Client: Which surface of the target, a phage tail assembly protein from Pseudomonadota, does this nanobody cover?

Consultant: It covers a short polar loop, the helix ends flanking it, and a neighbouring hydrophobic helical face. All structures and binding effects here are computed predictions, not measurements.

Client: The target sequence is: MNNETTVTLENPIKRGEQTIEHVALMKPNAGTLRGVSLAAVANSEVDALIKVLPRMTAPMLTEQEVAALELPDLVALAGKVVGFLSPSLVK

The starting nanobody is: QLQLQESGPGLVKPSETLSLTCTVSGGSINTVLHAWGWIRQPPGKGLEWIGHIYLSESTYYNPSLENRVTISVDTSKNQFSLKLSSVTAADTAVYYCARFFLYPPGEFRLAYRGQGTLVTVSS

Co-folded model of the target and the binder:
Amino acid sequence: MNNETTVTLENPIKRGEQTIEHVALMKPNAGTLRGVSLAAVANSEVDALIKVLPRMTAPMLTEQEVAALELPDLVALAGKVVGFLSPSLVK
Amino acid sequence: QLQLQESGPGLVKPSETLSLTCTVSGGSINTVLHAWGWIRQPPGKGLEWIGHIYLSESTYYNPSLENRVTISVDTSKNQFSLKLSSVTAADTAVYYCARFFLYPPGEFRLAYRGQGTLVTVSS
């Protein structure tokens, strides 16, 4: 039940009349990382995050939406992603 | 593997500007959870934080140096730099470029540093 984490966006995403205020992150597996360097994700590289976040968010974000996030929201999402990979190493 | 390498003149005359560049290889400088910056160690003394720059290009400097320090980033070259103006003999030190880890919020710690380069301020 609670193996997900949720980020509340400071700057919600607009999709026409819909507003995305809360983004759940799902634990990644090898398929989530297909074609993306694990080291790049672990180091929070922007280009890597733009590729993997669409694969592990609910609602599923697009690459364009991730690229347009305000930095505080991107930091929050990135922290959760890195936490899934190596929780003891994030600190 | 990520590597940070300092470059620049090892000798700087008093009153001139110390200018160093850090070249990052083995990874991108464009990272969300890190800051990039400079520390130094004067002879016989401990490490002194000079300042750092975030992905947002916001800069934070040691208050004792802030009037003389500029840190900048060039993501196209995967580099960041230090300029320290109006140097004196007190600025003689080993200078290190460094990556700082900024997560979780409220924590700031040195994550990785280069080998360091000695800069001597002398006539």

How do they meet?

Consultant: Numbering runs sequentially along each chain, without an antibody scheme. The binder's CDR1 follows target N43 to V46, forming backbone hydrogen bonds, and sets V32 and L33 against the hydrophobic face. From CDR3, R99 reaches target N43 and Y103 rests on target G79. Every replacement is in the binder, and each mutant is compared with the template, the best design so far.

Client: Binder H34 lies against target N43. Is predicted binding enhanced by H to Y at position 34?

Consultant: No, diminished. The mutant has no reliable placement on the target, so contacts cannot explain the loss.

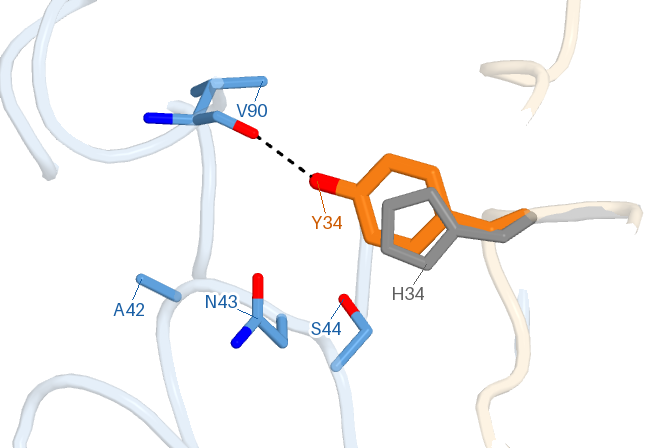
H to Y at position 34 near target A42, N43, S44 and V90, with the old side chain gray, the new one orange and target residues blue. Only one of the repeated predictions is pictured each time, with dashes for its possible hydrogen bonds; the description keeps to bonds found in a majority of the models.

Client: Binder L33 touches target S44, A78 and V82, with a backbone hydrogen bond to S44. Would L to N at position 33 be a predicted gain or loss?

Consultant: A large loss, with no dependable bound structure. A polar amide probably suits this hydrophobic surface poorly.

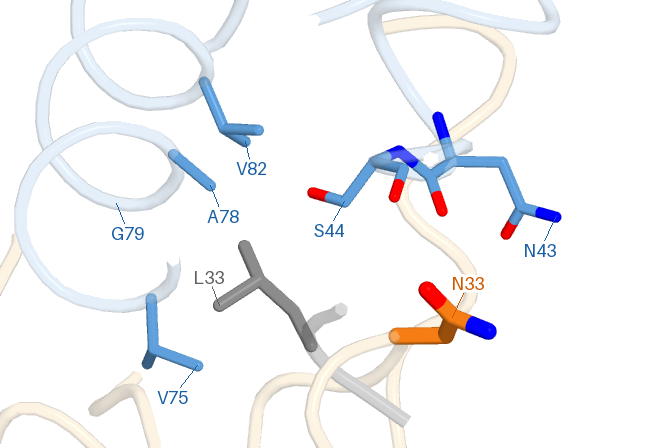
L to N at position 33, among target S44, V75, A78 and V82.

Client: Take G to K at position 27, R to Y at 99 and R to E at 109. G27 grazes target E45, R99 hydrogen-bonds to target N43, and R109 has no stable contact. Should this count as a predicted gain-of-binding mutant?

Consultant: No, it loses binding heavily in the prediction, and its placement is uncertain. Losing the arginine's hydrogen bond may contribute, but the replacements cannot be separated here.

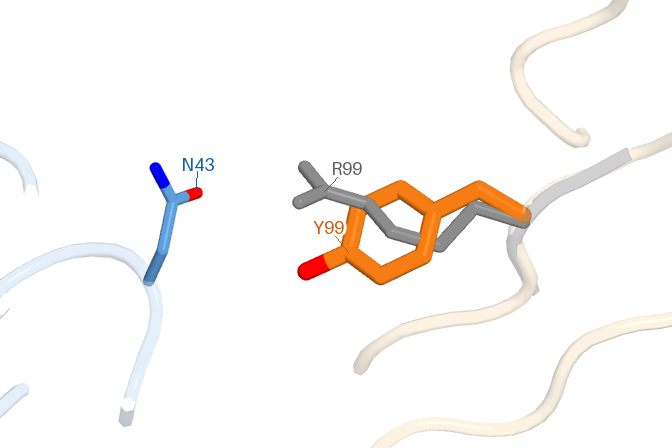
R to Y at position 99 beside target N43, overlaid on the template's pose.

Client: Binder S28 rests against target E45 and makes a backbone hydrogen bond to it. Does S to F at position 28 bring stronger modelled binding?

Consultant: No, it weakens sharply, and no convincing complex emerges. A bulky ring may not fit where the loops approach so closely.

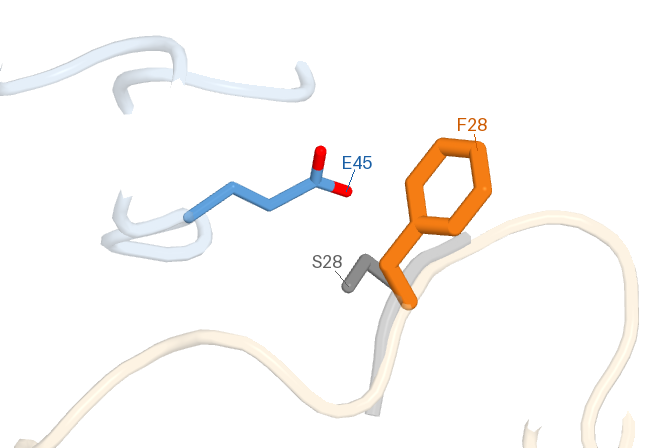
S to F at position 28 beside target E45, overlaid on the template's pose.

Client: Binder N30 touches target V46, and their backbones hydrogen-bond. If we make N to F at position 30, do we lose predicted affinity?

Consultant: No, we gain it, and this becomes the template. F30 keeps both interactions, and its ring may cover the valine better in this setting.

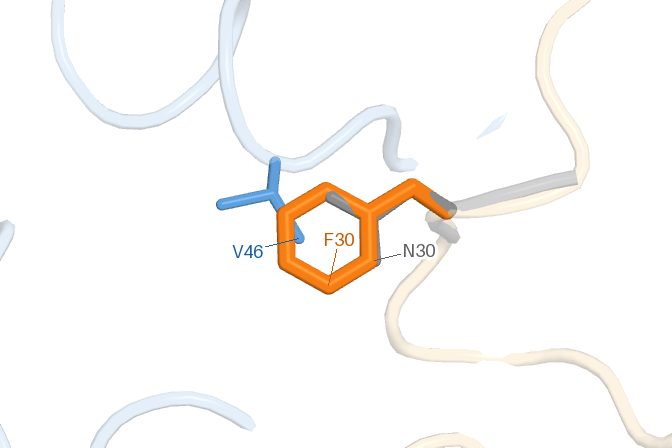
N to F at position 30, beside target V46.

Client: Binder S56 brushes target L71, while R99 bonds to target N43. Is computed binding enhanced by S to G at position 56 with R to L at 99?

Consultant: No, greatly diminished, with no trustworthy pose. Leucine cannot supply arginine's side-chain hydrogen bond, though glycine might also loosen CDR2.

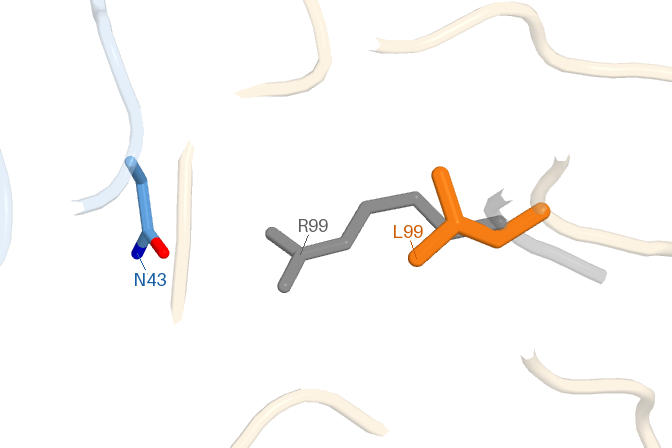
R to L at position 99, beside target N43.

Client: Binder H34 now touches target N43 and hydrogen-bonds to its backbone. Would H to Y at position 34 be a predicted gain or loss on this template?

Consultant: A gain, and it is carried forward. Y34 stays against N43 without that bond, while binder F101 gains target L89 and Y103 gains target V75 and V90. The larger ring may help position CDR3. The same replacement hurts alongside N30, so its effect depends on the background.

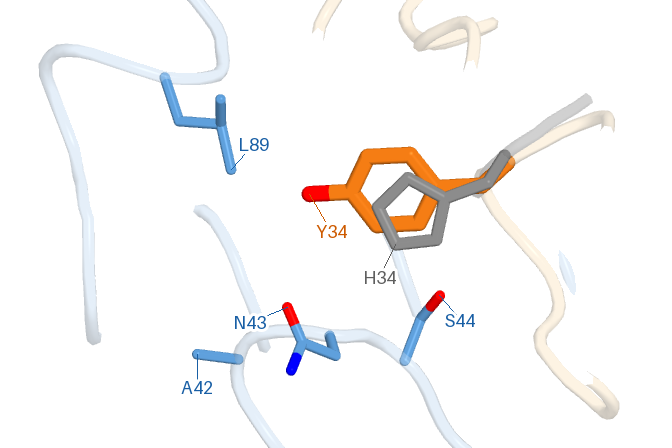
H to Y at position 34, near target A42, N43, S44 and L89.

Client: Binder F30 has both packing and a backbone bond with target V46. Should F to L at position 30 be considered a predicted gain?

Consultant: No, it loses much of its computed binding. L30 keeps the bond but not the packing. Binder Y103 also leaves target V75 and V90, and R109 loses a hydrogen bond to the backbone of target L89, suggesting a shift that spreads to CDR3.

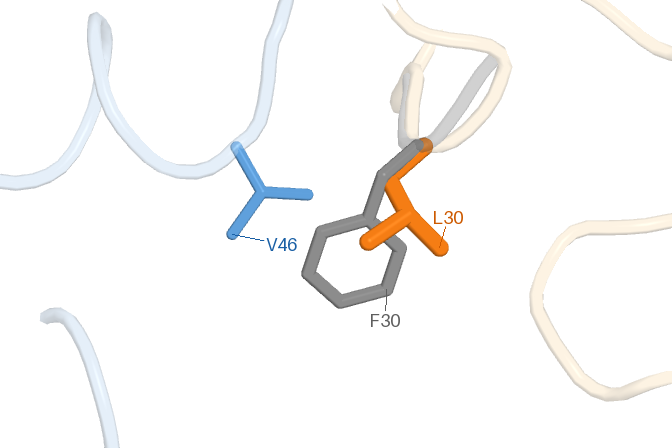
F to L at position 30, beside target V46.

Client: Consider I to V at position 29 with V to L at 32. I29 has no lasting contact; V32 makes backbone bonds with target S44 and nestles among target L49, L74, V75 and A78. Does the pair bring stronger predicted binding?

Consultant: Yes, stronger binding is predicted, and both enter the template. L32 keeps the bonds and trades target V75 for V46, while binder L33 also loses V75. V29 still has no stable contact. Leucine may fill the hollow differently, or V29 may reshape the loop; neither is isolated.

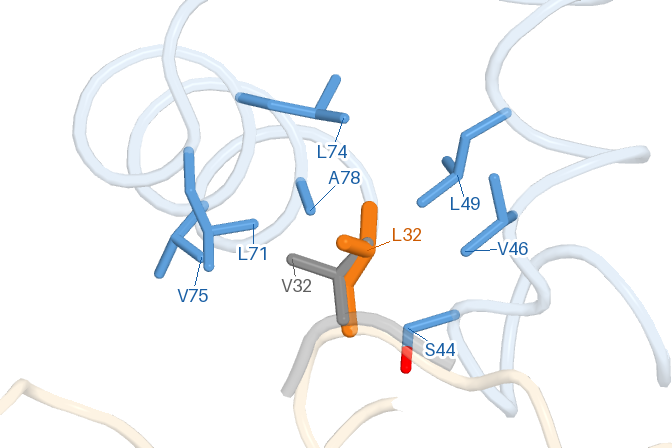
V to L at position 32, among target V46, L49, L74, V75 and A78.

Client: If we make F to R at position 30, removing the ring from target V46, do we lose predicted affinity?

Consultant: Yes, it falls. R30 retains the packing and backbone bond. Binder L32 gains target V75, L33 gains target G79, and L55 moves from target L71 to V46. These shifts offer no clear cause.

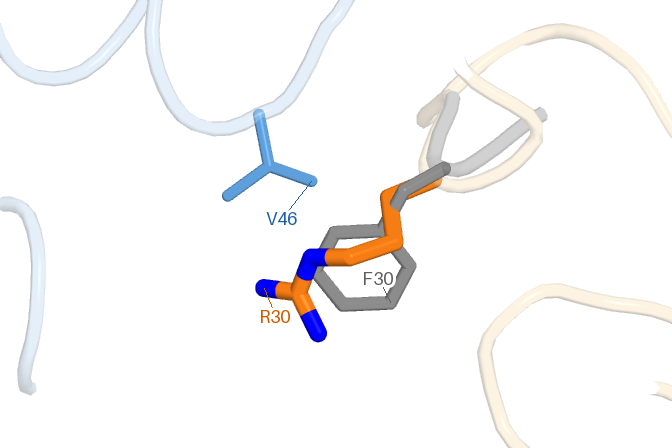
F to R at position 30, beside target V46.

Client: Binder L32 touches target V46, L49, L74 and A78, while Y60 has no regular partner. Is modelled binding enhanced by L to V at position 32 with Y to E at 60?

Consultant: No, essentially unaltered, so the template stays. V32 swaps target V46 for V75, binder L33 regains V75, and L55 shifts from target L71 to V46. The hollow seems to accept either aliphatic side chain.

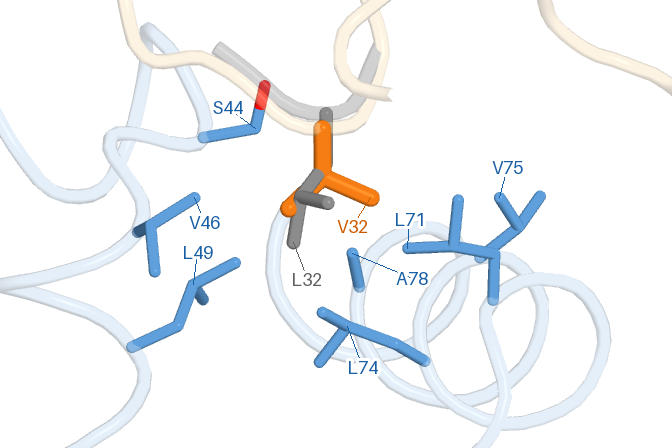
L to V at position 32, among target V46, L49, L74, V75 and A78.

Client: Binder G27 only skims target E45. Would G to A at position 27 be a predicted gain or loss?

Consultant: Neither one, and glycine stays. A27 lightly brushes target N43 and E45, so a methyl group apparently fits but adds little.

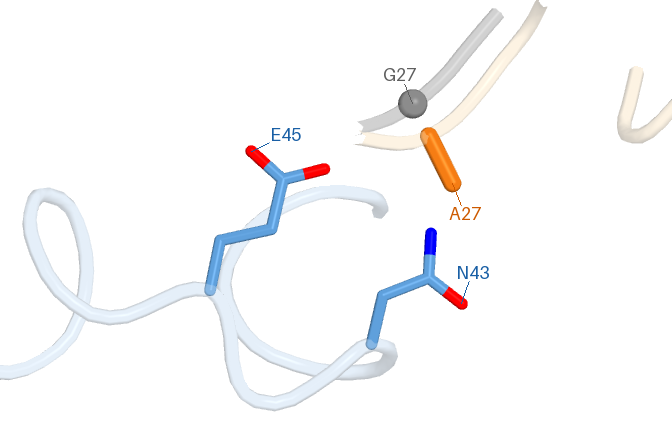
G to A at position 27, near target N43 and E45.

Client: Should F to N at position 30, giving up the ring on target V46, be considered a predicted gain?

Consultant: No, the computed effect is neutral, and F30 remains. N30 preserves the packing and backbone bond. The ring's earlier advantage seems to depend on the surrounding binder residues.

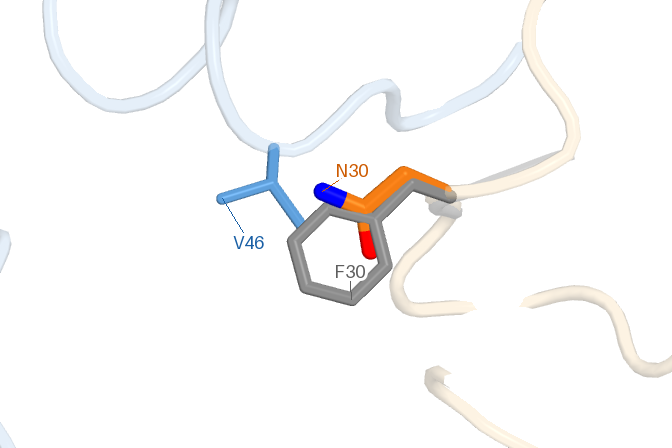
F to N at position 30, beside target V46.

Client: Binder R99 hydrogen-bonds to target N43. Does R to F at position 99 alone bring stronger predicted binding?

Consultant: No, it weakens greatly, leaving no credible pose. Phenylalanine cannot make that bond. Together with the tyrosine and leucine mutants, this suggests the site needs arginine's long, polar reach.

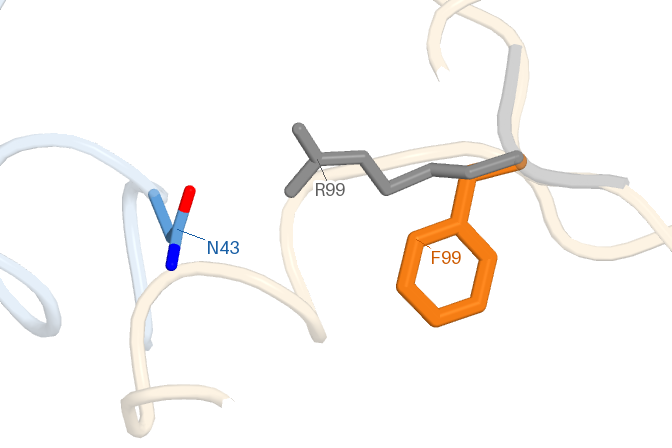
R to F at position 99 beside target N43, overlaid on the template's pose.

Client: If we make F to K at position 30, where the ring meets target V46, do we lose modelled affinity?

Consultant: Yes, it falls steeply, and the binder has no reliable placement. Lysine may cover the valine poorly, but contacts do not explain why it fares worse than arginine.

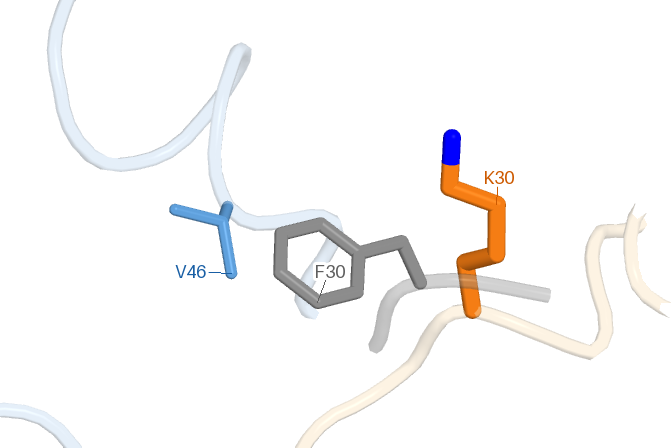
F to K at position 30, beside target V46.

Client: Take F to M at position 30, Y to L at 34 and R to I at 109. The old residues touch target V46, N43 and, faintly, L89, respectively. Is predicted binding enhanced?

Consultant: No, severely diminished, with no well-defined complex. Removing two interface rings and a charge could all matter, and none can be singled out.

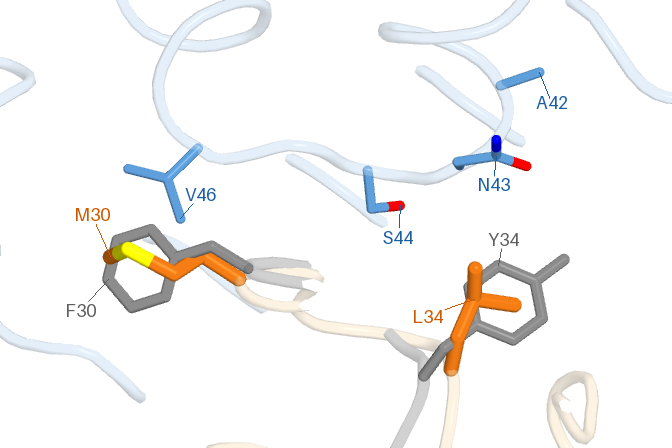
F to M at position 30 and Y to L at 34, near target A42, N43, S44 and V46.

Client: Would G to K at position 27 alone, where glycine grazes target E45, be a predicted gain or loss?

Consultant: A large loss, with the pose left uncertain despite the nearby opposite charge. Since alanine is tolerated, lysine's length or charge is the likelier problem than losing glycine's flexibility.

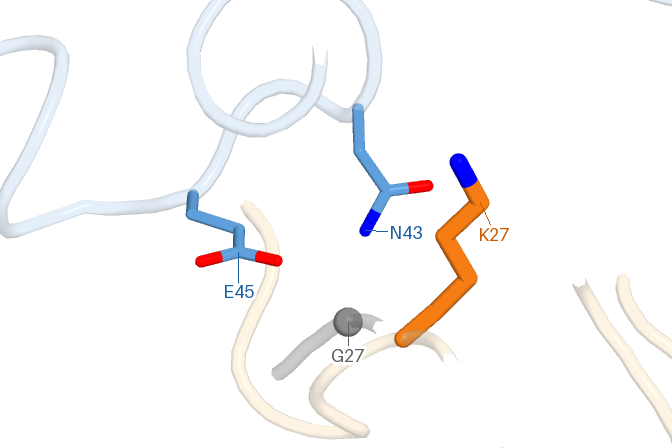
G to K at position 27, near target N43 and E45.

Client: Combine F to R at position 30, L to V at 32 and Y to E at 60. F30 lies on target V46, L32 occupies the hydrophobic hollow, and Y60 lacks a stable contact. Should this count as a predicted gain-of-binding mutant?

Consultant: Yes, it gains computed binding and becomes the template. R30 keeps both V46 interactions and adds a salt bridge to target D47. Binder V32 and L33 pick up target V75, while L55 leaves target L71 for V46, which V32 releases. Arginine alone hurts and the other pair is neutral, so the benefit lies in the combination. Perhaps the smaller V32 lets R30 reach D47, though E60 may contribute.

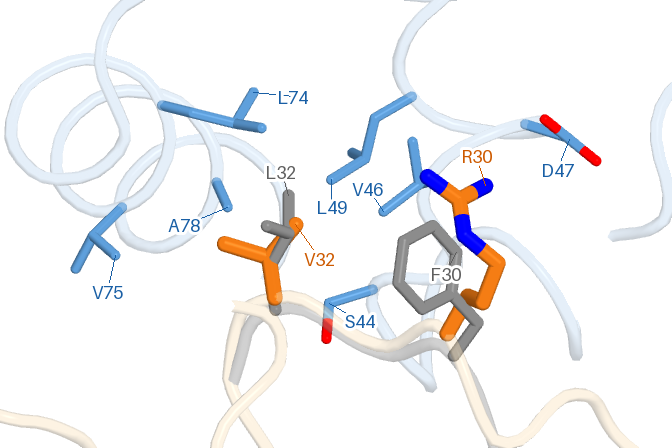
L to V at position 32 and F to R at 30, among target V46, D47, L49, V75 and A78.

Client: Binder V32 sits among target L49, L74, V75 and A78, and R109 bonds to the backbone of target L89. Does V to S at position 32 with R to I at 109 bring stronger predicted binding?

Consultant: No, it weakens drastically, with no dependable bound structure. Serine would put a hydroxyl in a hydrophobic hollow, and isoleucine cannot make arginine's bond; either could be responsible.

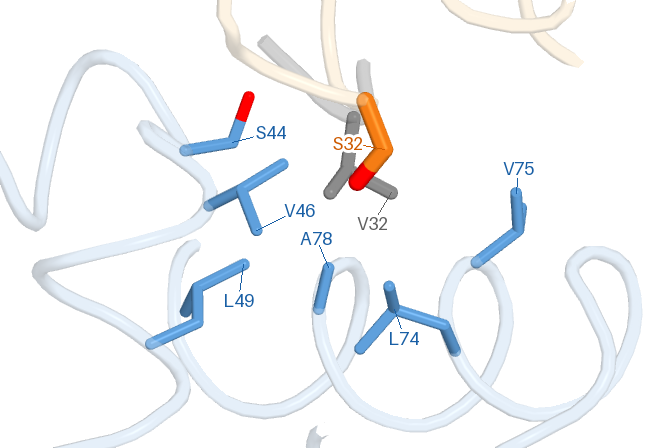
V to S at position 32 among target L49, L74, V75 and A78, overlaid on the template's pose.

Client: Which design is best overall?

Consultant: The one carrying V29, R30, Y34 and E60, with position 32 back at valine. It is predicted to bind far better than the start, with a confidently modelled interface.

Its sequence is: QLQLQESGPGLVKPSETLSLTCTVSGGSVRTVLYAWGWIRQPPGKGLEWIGHIYLSESTEYNPSLENRVTISVDTSKNQFSLKLSSVTAADTAVYYCARFFLYPPGEFRLAYRGQGTLVTVSS

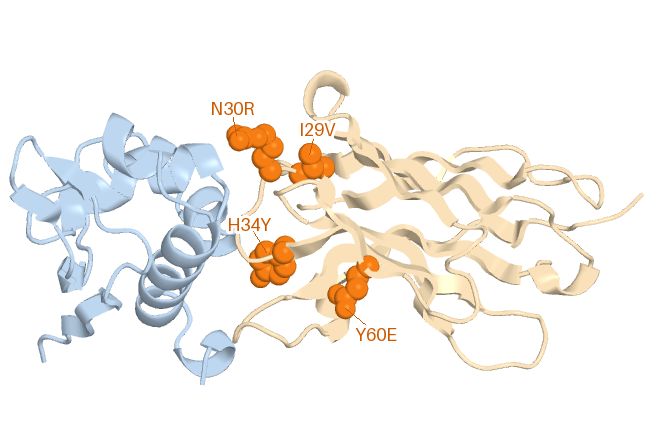
The whole final complex, with the target pale blue, the binder pale orange and side chains that differ from the start as orange spheres.

Client: What does this target want from a binder?

Consultant: The predictions favor a CDR1 held by backbone hydrogen bonds along target S44 to V46, with valine or leucine at binder position 32 and leucine at 33 against the hydrophobic face. They favor small residues at binder positions 27 and 28, and R99 and, in a suitable background, Y34 at target N43. Binder position 30 depends on context: phenylalanine or asparagine serves beside L32, while arginine, reaching target D47, does best alongside V32 and E60. Binder L55 on target V46, F101 and R109 at target L89, and Y103 on target G79 and V90 complete the interface, though none is tested alone.

The predictions argue against lysine at binder position 27, a bulky ring at 28, leucine or lysine at 30, polar residues at 33 and probably 32, and giving up R99.